Designing a minibinder against a PilT protein-like protein

How does a small helical protein hold a surface where oily side chains sit among polar and charged ones? That is the problem posed by this site on the PilT protein-like protein from Methanospirillum. A partner has to cover tyrosines and leucines while replacing the hydrogen bonds that their neighbours make with water.

The target sequence is: MKAFFDSNIFLYHLTGNYSLASEYIEKVEMGIIQGYINDIVYSEVILGFLRAQTQLSSKRIREKLPYISIDSDDLQDLFSIFINLPSHSGSYIFQIMNTYHLMPHDALIAASCKQYGLGKIVTNDSDFSRVDFLEIINPPIQES

The starting binder, 63 residues long, is: MKQDEKFYFAIQRAMAENQEYFDEIMRSDPKKGRLFLAVLNAALFGGDVEHDEEDERFLESFL

Predicted starting complex, target first:
């Protein structure tokens, strides 16, 4: 199964905050899912990890950046099992924003999915439900 | 740093320290699960969570 992975899934995994998100990362490790990201996800995950590690706001991180040590080994290992799609934002971004009313970062994610023919996204962001060419795969909150 | 952000980070850490316990709450109670995910997103991505005093008292019980 091929799927694009949104930033929140990585952060829940890296911080240990939601084991069902980690299960999807594990499926990529096992080769059950062929996982895709782009540089938007890569950047958001790095910043969110720095926020979690430092307990600082993004503004404070910017101010203190020379004094922050980045533990990159675990991040690089995690990202190495995913396919990073080249961003071609100019191709689809404004059509996506005008059609589906997504914020720019989400629109860039959806544009990557459209450009590379990916119909599935692993995310807990309900805004992607507006995108008719994407099937949302999310870690369940409730089981019946 | 905003007071709310310190609170969100504290909840995020408490959840990480007791992962199995909070995973079960998130599975069994969708309203609480959505509240916890909103707090996680505020901690990890920034932003605010709309919550009332009842929600705040509930979250504080885990600190």
């Amino acid at each position: 199964m091929k799927a694009f992975f949104d930033s929140n899934i990585f952060l829940y995994h890296l911080t240990g905050n939601y084991s069902l998100a980690s299960e999807y990362i594990e499926k990529v490790e096992m080769g059950i899912i062929q996982g895709y990201i782009n540089d938007i996800v890569y950047s958001e995950v790095i910043l969110g990890f720095l926020r979690a590690q430092t307990q600082l706001s993004s503004k404070r991180i910017r101010e203190k950046l020379p004094y922050i040590s980045i533990d990159s080994d675990d991040l690089q290992d995690l990202f190495s099992i995913f396919i990073n799609l080249p961003s071609h934002s100019g191709s689809y971004i404004f059509q996506i924003m005008n059609t589906y009313h997504l914020m720019p970062h989400d629109a860039l994610i959806a544009a990557s999915c459209k450009q590379y023919g990916l119909g599935k996204i692993v995310t807990n962001d309900s805004d992607f439900s507006r995108v008719d060419f994407l099937e949302i795969i999310n870690p369940p909150i409730q089981e019946s | 740093m905003k007071q709310d952000e310190k609170f969100y980070f504290a909840i995020q850490r408490a959840m990480a320290e007791n992962q199995e316990y909070f995973d079960e709450i998130m599975r069994s109670d969708p309203k609480k699960g959505r509240l916890f995910l909103a707090v996680l997103n505020a901690a990890l991505f920034g932003g605010d969570v709309e919550h009332d005093e009842e929600d705040e008292r509930f979250l504080e019980s885990f600190l």

Every structure here is modelled, and every verdict on binding is a prediction drawn from the modelled interface, not a measurement.

The binder's third helix lies against target L11, Y12 and I141 and offers backbone hydrogen bonds to target R51. Its first helix meets target N17 and the stretch from R51 to S57, and its second meets target G16 to S19. Mutations are always in the binder, and each design is compared with the working design, the best so far.

We begin with Q19→F and A43→I. In the second helix, Q19 hydrogen-bonds to the backbone of target G16, and in the third, A43 makes a backbone hydrogen bond to target R51. Predicted binding is greatly reduced. The model finds no reliable placement for the binder, and either mutation could be responsible.

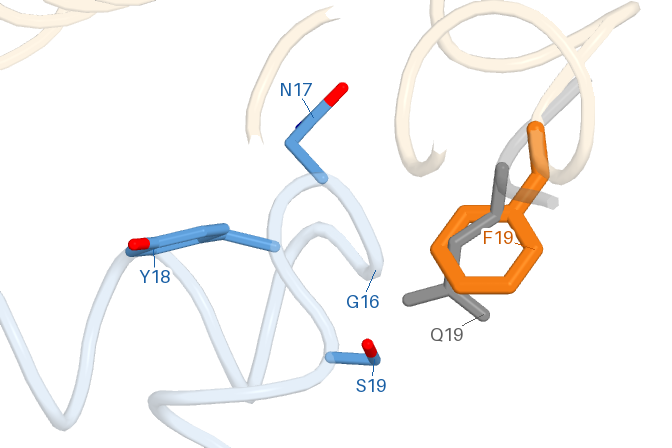
Q19→F beside target G16, N17, Y18 and S19, with the old side chain gray, the new one orange and target residues blue. Here and below, any dashes link polar atoms that lie close in one sampled model; the text goes by what most predictions agree on, which may be fewer bonds.

Next come Q12→L and Q19→R, replacing the first-helix glutamine that hydrogen-bonds to target N17 and the glutamine that reaches target G16. This design is far less likely to bind, by the model. No dependable complex emerges, so we cannot separate the two effects.

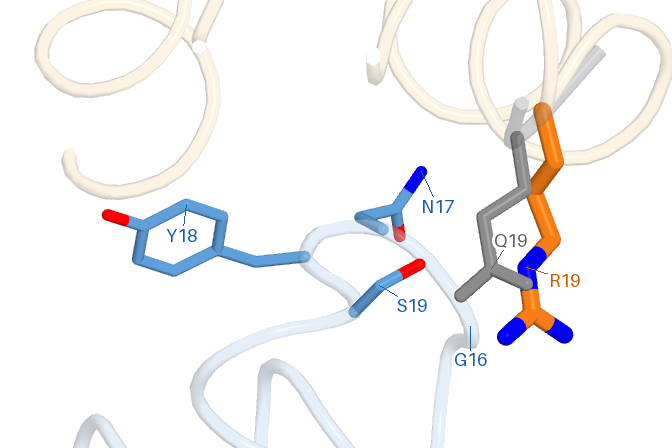
Q19→R beside target G16, N17, Y18 and S19.

Now take F9→N with A43→D. F9, in the first helix, rests against target R51, Q55 and L56, and A43 bonds to that same arginine. The pair is computed to be strongly unfavorable, leaving the binding geometry uncertain. Losing the ring's broad surface could matter, as could crowding at position 43.

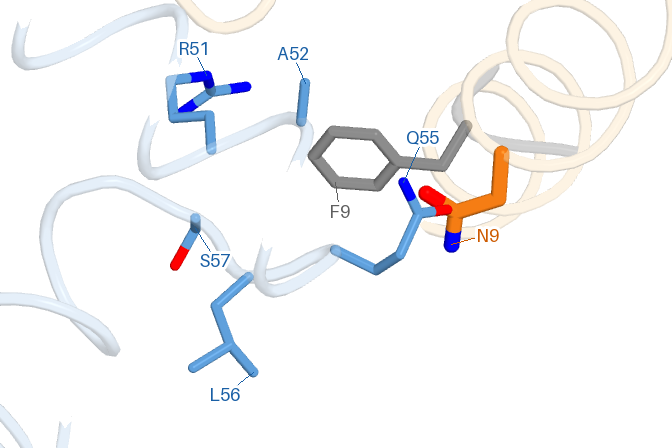
F9→N, laid onto the earlier design's pose, with target R51, A52, Q55, L56 and S57.

Another design combines P30→H and G46→E. P30, in the third helix, touches target Q142, while G46, in a loop, only grazes target R51. Predicted binding is sharply reduced, and there is no trustworthy arrangement to inspect. Proline and glycine both have unusual backbone preferences, so either replacement may disturb the local shape.

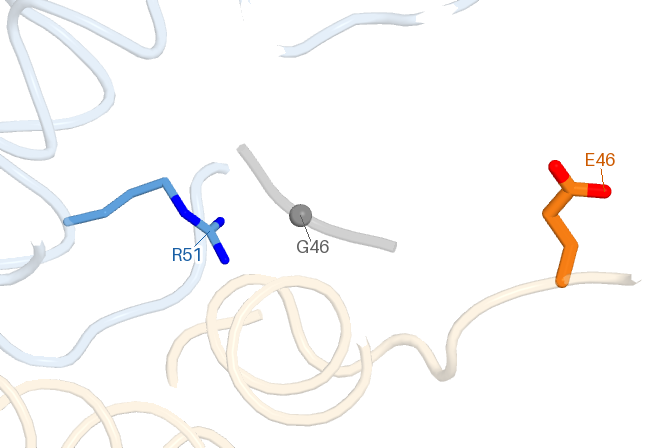
G46→E, laid onto the earlier design's pose, with target R51.

What about Q12→L alone? Q12 lies against target N17 and makes both side-chain and backbone hydrogen bonds with it. By the model, this design is much less likely to bind, and it cannot be placed with confidence. Leucine has no amide, which suggests that the polar pairing matters. This mutation would suffice to explain the earlier result with Q19→R.

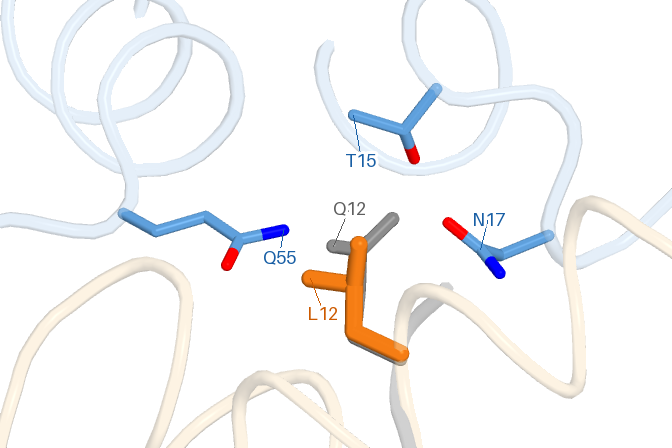
Q12→L with target T15, N17 and Q55.

We turn to A16→Q and L37→V. A16, in the first helix, brushes target T15, G16 and N17, and L37, in the third, contacts target Y12 and I141. Predicted binding is reduced. Q16 gains a hydrogen bond to the backbone of target T15, as does binder R13 to that of target A52, but V37 keeps only I141. Losing reach to Y12 may outweigh the new bonds, though neither mutation is isolated.

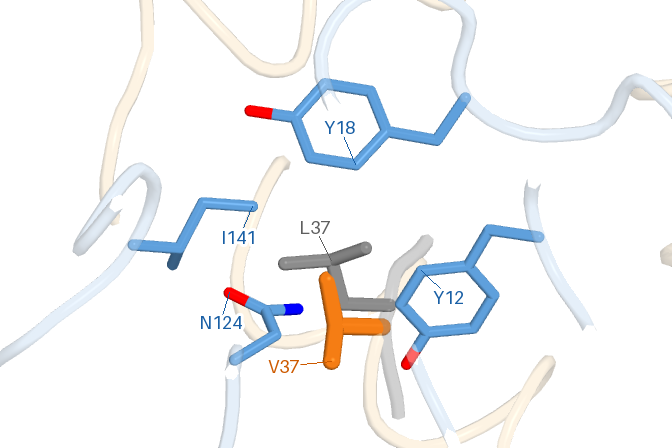
L37→V with target Y12, Y18, N124 and I141.

M26→I changes a second-helix methionine that leans on target Y18. Predicted binding is improved, and this becomes the working design. I26 touches both Y18 and target I141, while binder R27 gains a hydrogen bond to target S19 and a salt bridge with target E23. The stiffer, branched side chain may seat this helix better.

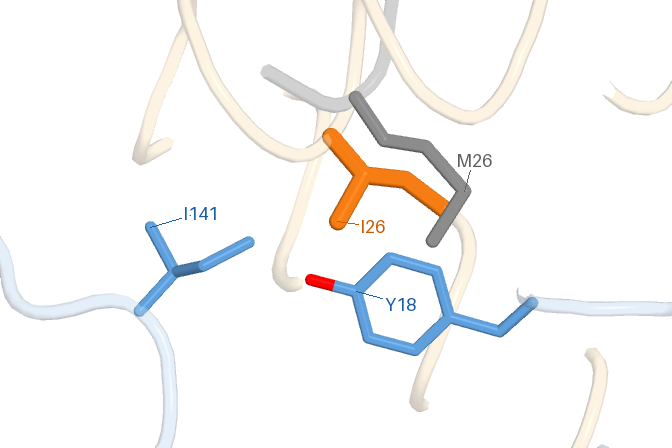
M26→I with target Y18 and I141.

On that background come Q19→R and L37→F. At this point Q19 bonds to target G16 and touches S19, and L37 rests on target Y12. The design is more likely to bind, by the model, and both mutations are carried forward. R19 lies along target N17, Y18 and S19, hydrogen-bonding to the serine, and F37 spreads over target Y12, Y18, N124 and I141. Binder R27 loses its new bonds, and binder Q12 loses one to target Q55. Wider coverage plausibly compensates, but this comparison cannot divide the credit.

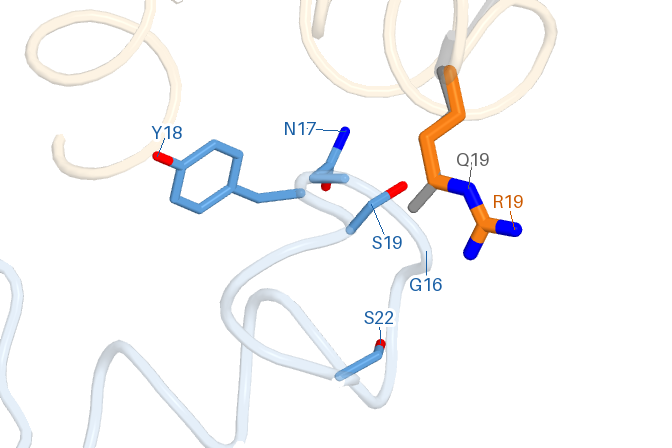
Q19→R with target G16, N17, Y18, S19 and S22.

F36→L and N41→D both fall in the third helix. F36 has no persistent contact with the target, and N41 hydrogen-bonds to target Y12. The pair is computed to be favorable and joins the working design. L36 also stays clear of the target, and D41 keeps the same bond, so the contacts do not explain the gain. A carboxylate might accept the tyrosine's hydrogen bond more strongly, but either mutation could contribute.

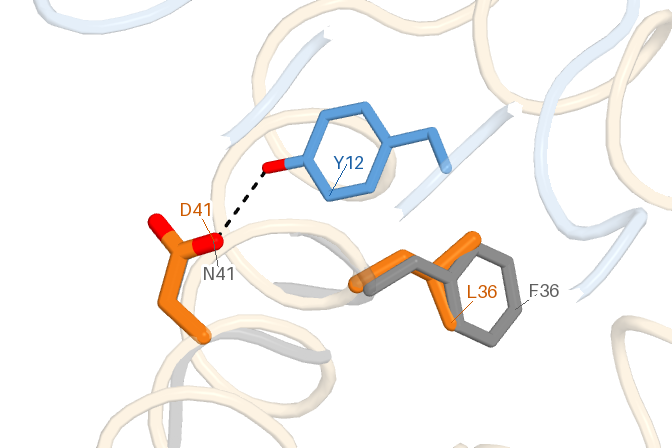
N41→D and F36→L, with target Y12.

Y21→F removes a hydroxyl from a second-helix residue with no regular partner on the target. Predicted binding is essentially unchanged, and the working design keeps its tyrosine. F21 finds no partner either, so the hydroxyl probably matters little to the interface.

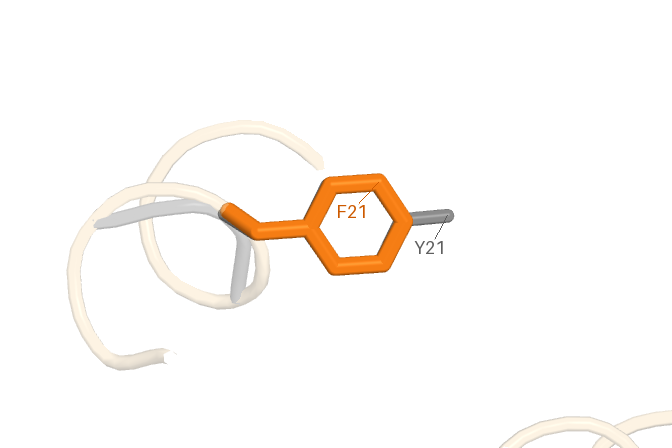
Y21→F, with no target residue close enough to draw.

Consider R34→Y with L44→M, both in the third helix. R34 touches target I141, while L44 sits on target L11 and Y12 and makes a backbone hydrogen bond to R51. Predicted binding is greatly reduced. Y34 meets target S126 and P140 instead, and M44 keeps L11 and R51 but trades Y12 for T15. Binder F45 picks up target E44, yet binder E5 loses target S57 and binder F37 loses I141. Such scattered changes suggest that one or both mutations shift the binder on the site.

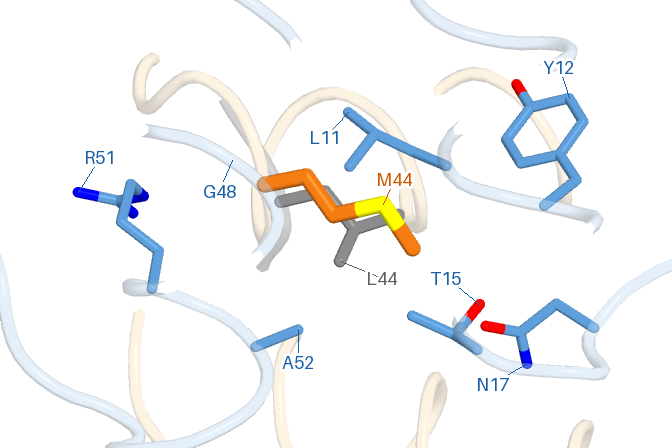
L44→M with target L11, Y12, T15, N17, G48, R51 and A52.

A10→K puts a charge at a first-helix position that makes no lasting target contact. The design is about as likely to bind as before, by the model, and is not kept. The lysine also fails to engage the target, presumably because it faces solvent.

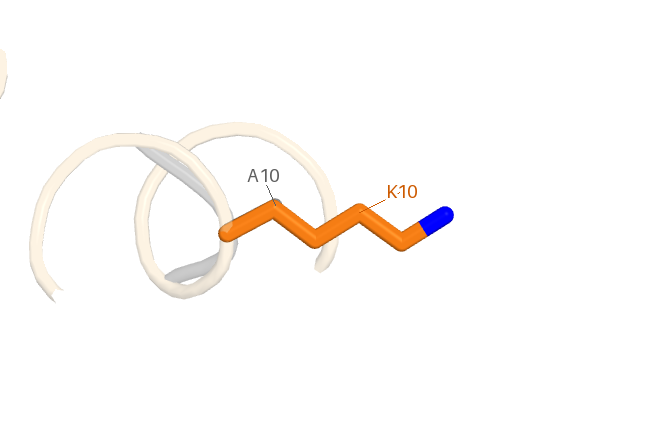
A10→K, with no target residue near enough to show.

A43→E changes only the alanine whose backbone bonds to target R51. It is computed to be highly unfavorable, with no convincing bound structure. A glutamate near an arginine might promise a salt bridge, but designs with isoleucine and aspartate here fared similarly. The simplest inference is that larger side chains lack room.

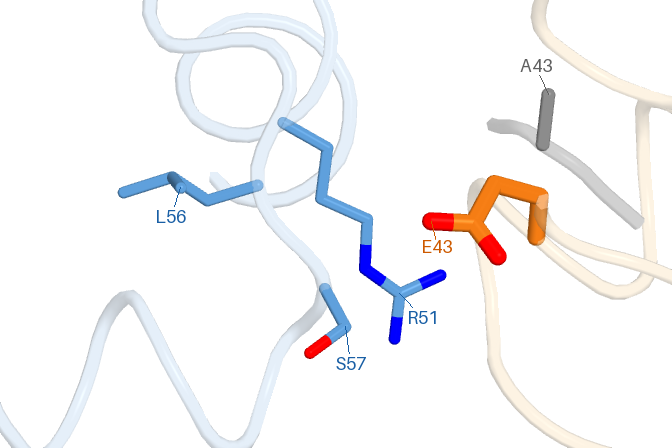
A43→E with target R51, L56 and S57.

F37→L restores the original leucine where the ring now covers target Y12, Y18, N124, P140 and I141. Predicted binding is steeply reduced. Leucine reaches only Y12 and I141, and binder R34 loses its own contact with I141. This single mutation shows that F37 matters in the working design, probably because it spans a patch too wide for leucine or valine.

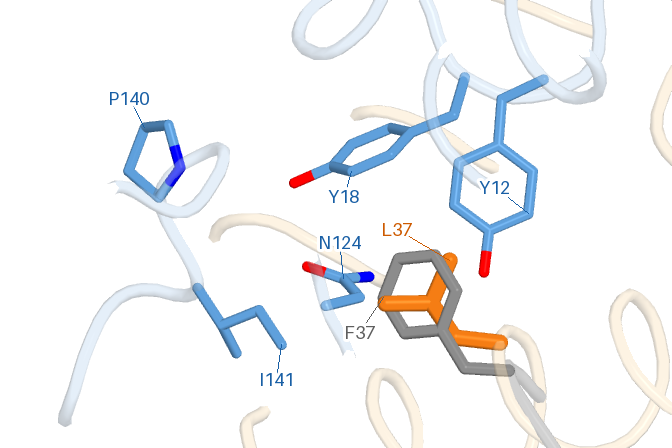
F37→L with target Y12, Y18, N124, P140 and I141.

Y21→F returns, now with E60→Q in the fourth helix. Neither original residue holds a contact with the target. Predicted binding is about unchanged, and the working design stands. The replacements also stay out of the interface, which likely explains the indifference.

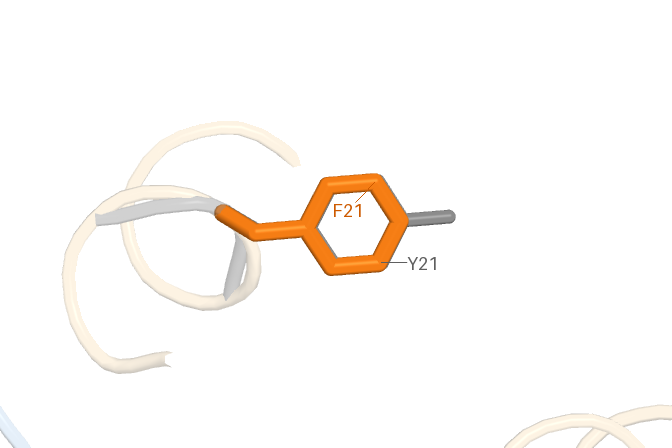
Y21→F, with no target residue within drawing range.

G33→I and A43→N enlarge two small residues of the third helix. G33 just skims target I141, and A43 makes its backbone bond to target R51. The design is far less likely to bind, by the model, and has no well-defined position on the target. That fits crowding at position 43, although isoleucine at 33 could clash as well.

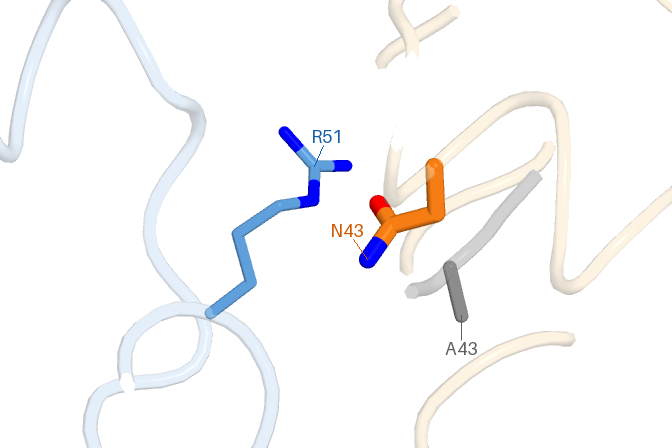
A43→N, laid onto the earlier design's pose, with target R51.

The best design overall therefore carries Q19→R, M26→I, F36→L, L37→F and N41→D. By the model, it is far more likely to bind than the starting binder, and its interface is predicted with confidence.

Its sequence is: MKQDEKFYFAIQRAMAENREYFDEIIRSDPKKGRLLFAVLDAALFGGDVEHDEEDERFLESFL

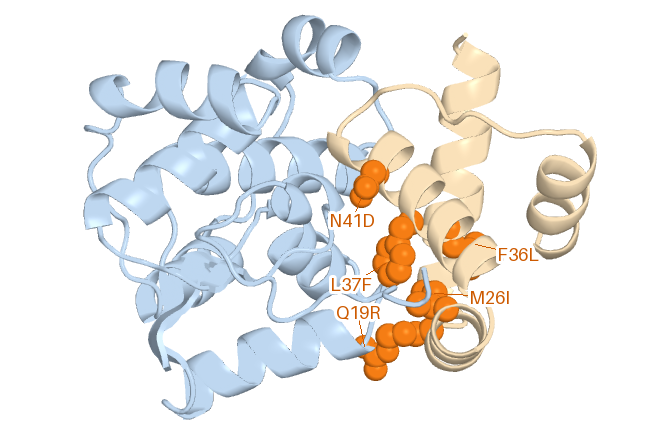
The whole final complex, with the target pale blue, the binder pale orange and side chains that differ from the start as orange spheres.

So what does this target want from a binder? The predictions favor a third helix with a broad aromatic ring at position 37, covering the patch around target Y12, Y18 and I141. Binder L40, L44 and F45 extend the nonpolar face over target L11 and Y12, and position 41 supplies a hydrogen-bond partner for Y12, with aspartate favored in combination with L36. The backbone of binder residues 42 to 44 holds target R51, and a small alanine is preferred at 43.

Around that core, the predictions favor a glutamine at binder position 12 to pair with target N17, an isoleucine at 26 against target Y18, and, at least alongside F37, an arginine at 19 reaching target S19. Binder E5 and F9 meet target R51 with a salt bridge and an aromatic face, though neither was tested alone. Mutations away from the interface, at 10, 21 and 60, make little predicted difference. What the predictions most clearly advise against is enlarging position 43, shrinking position 37, or trading the amide at position 12 for a nonpolar side chain.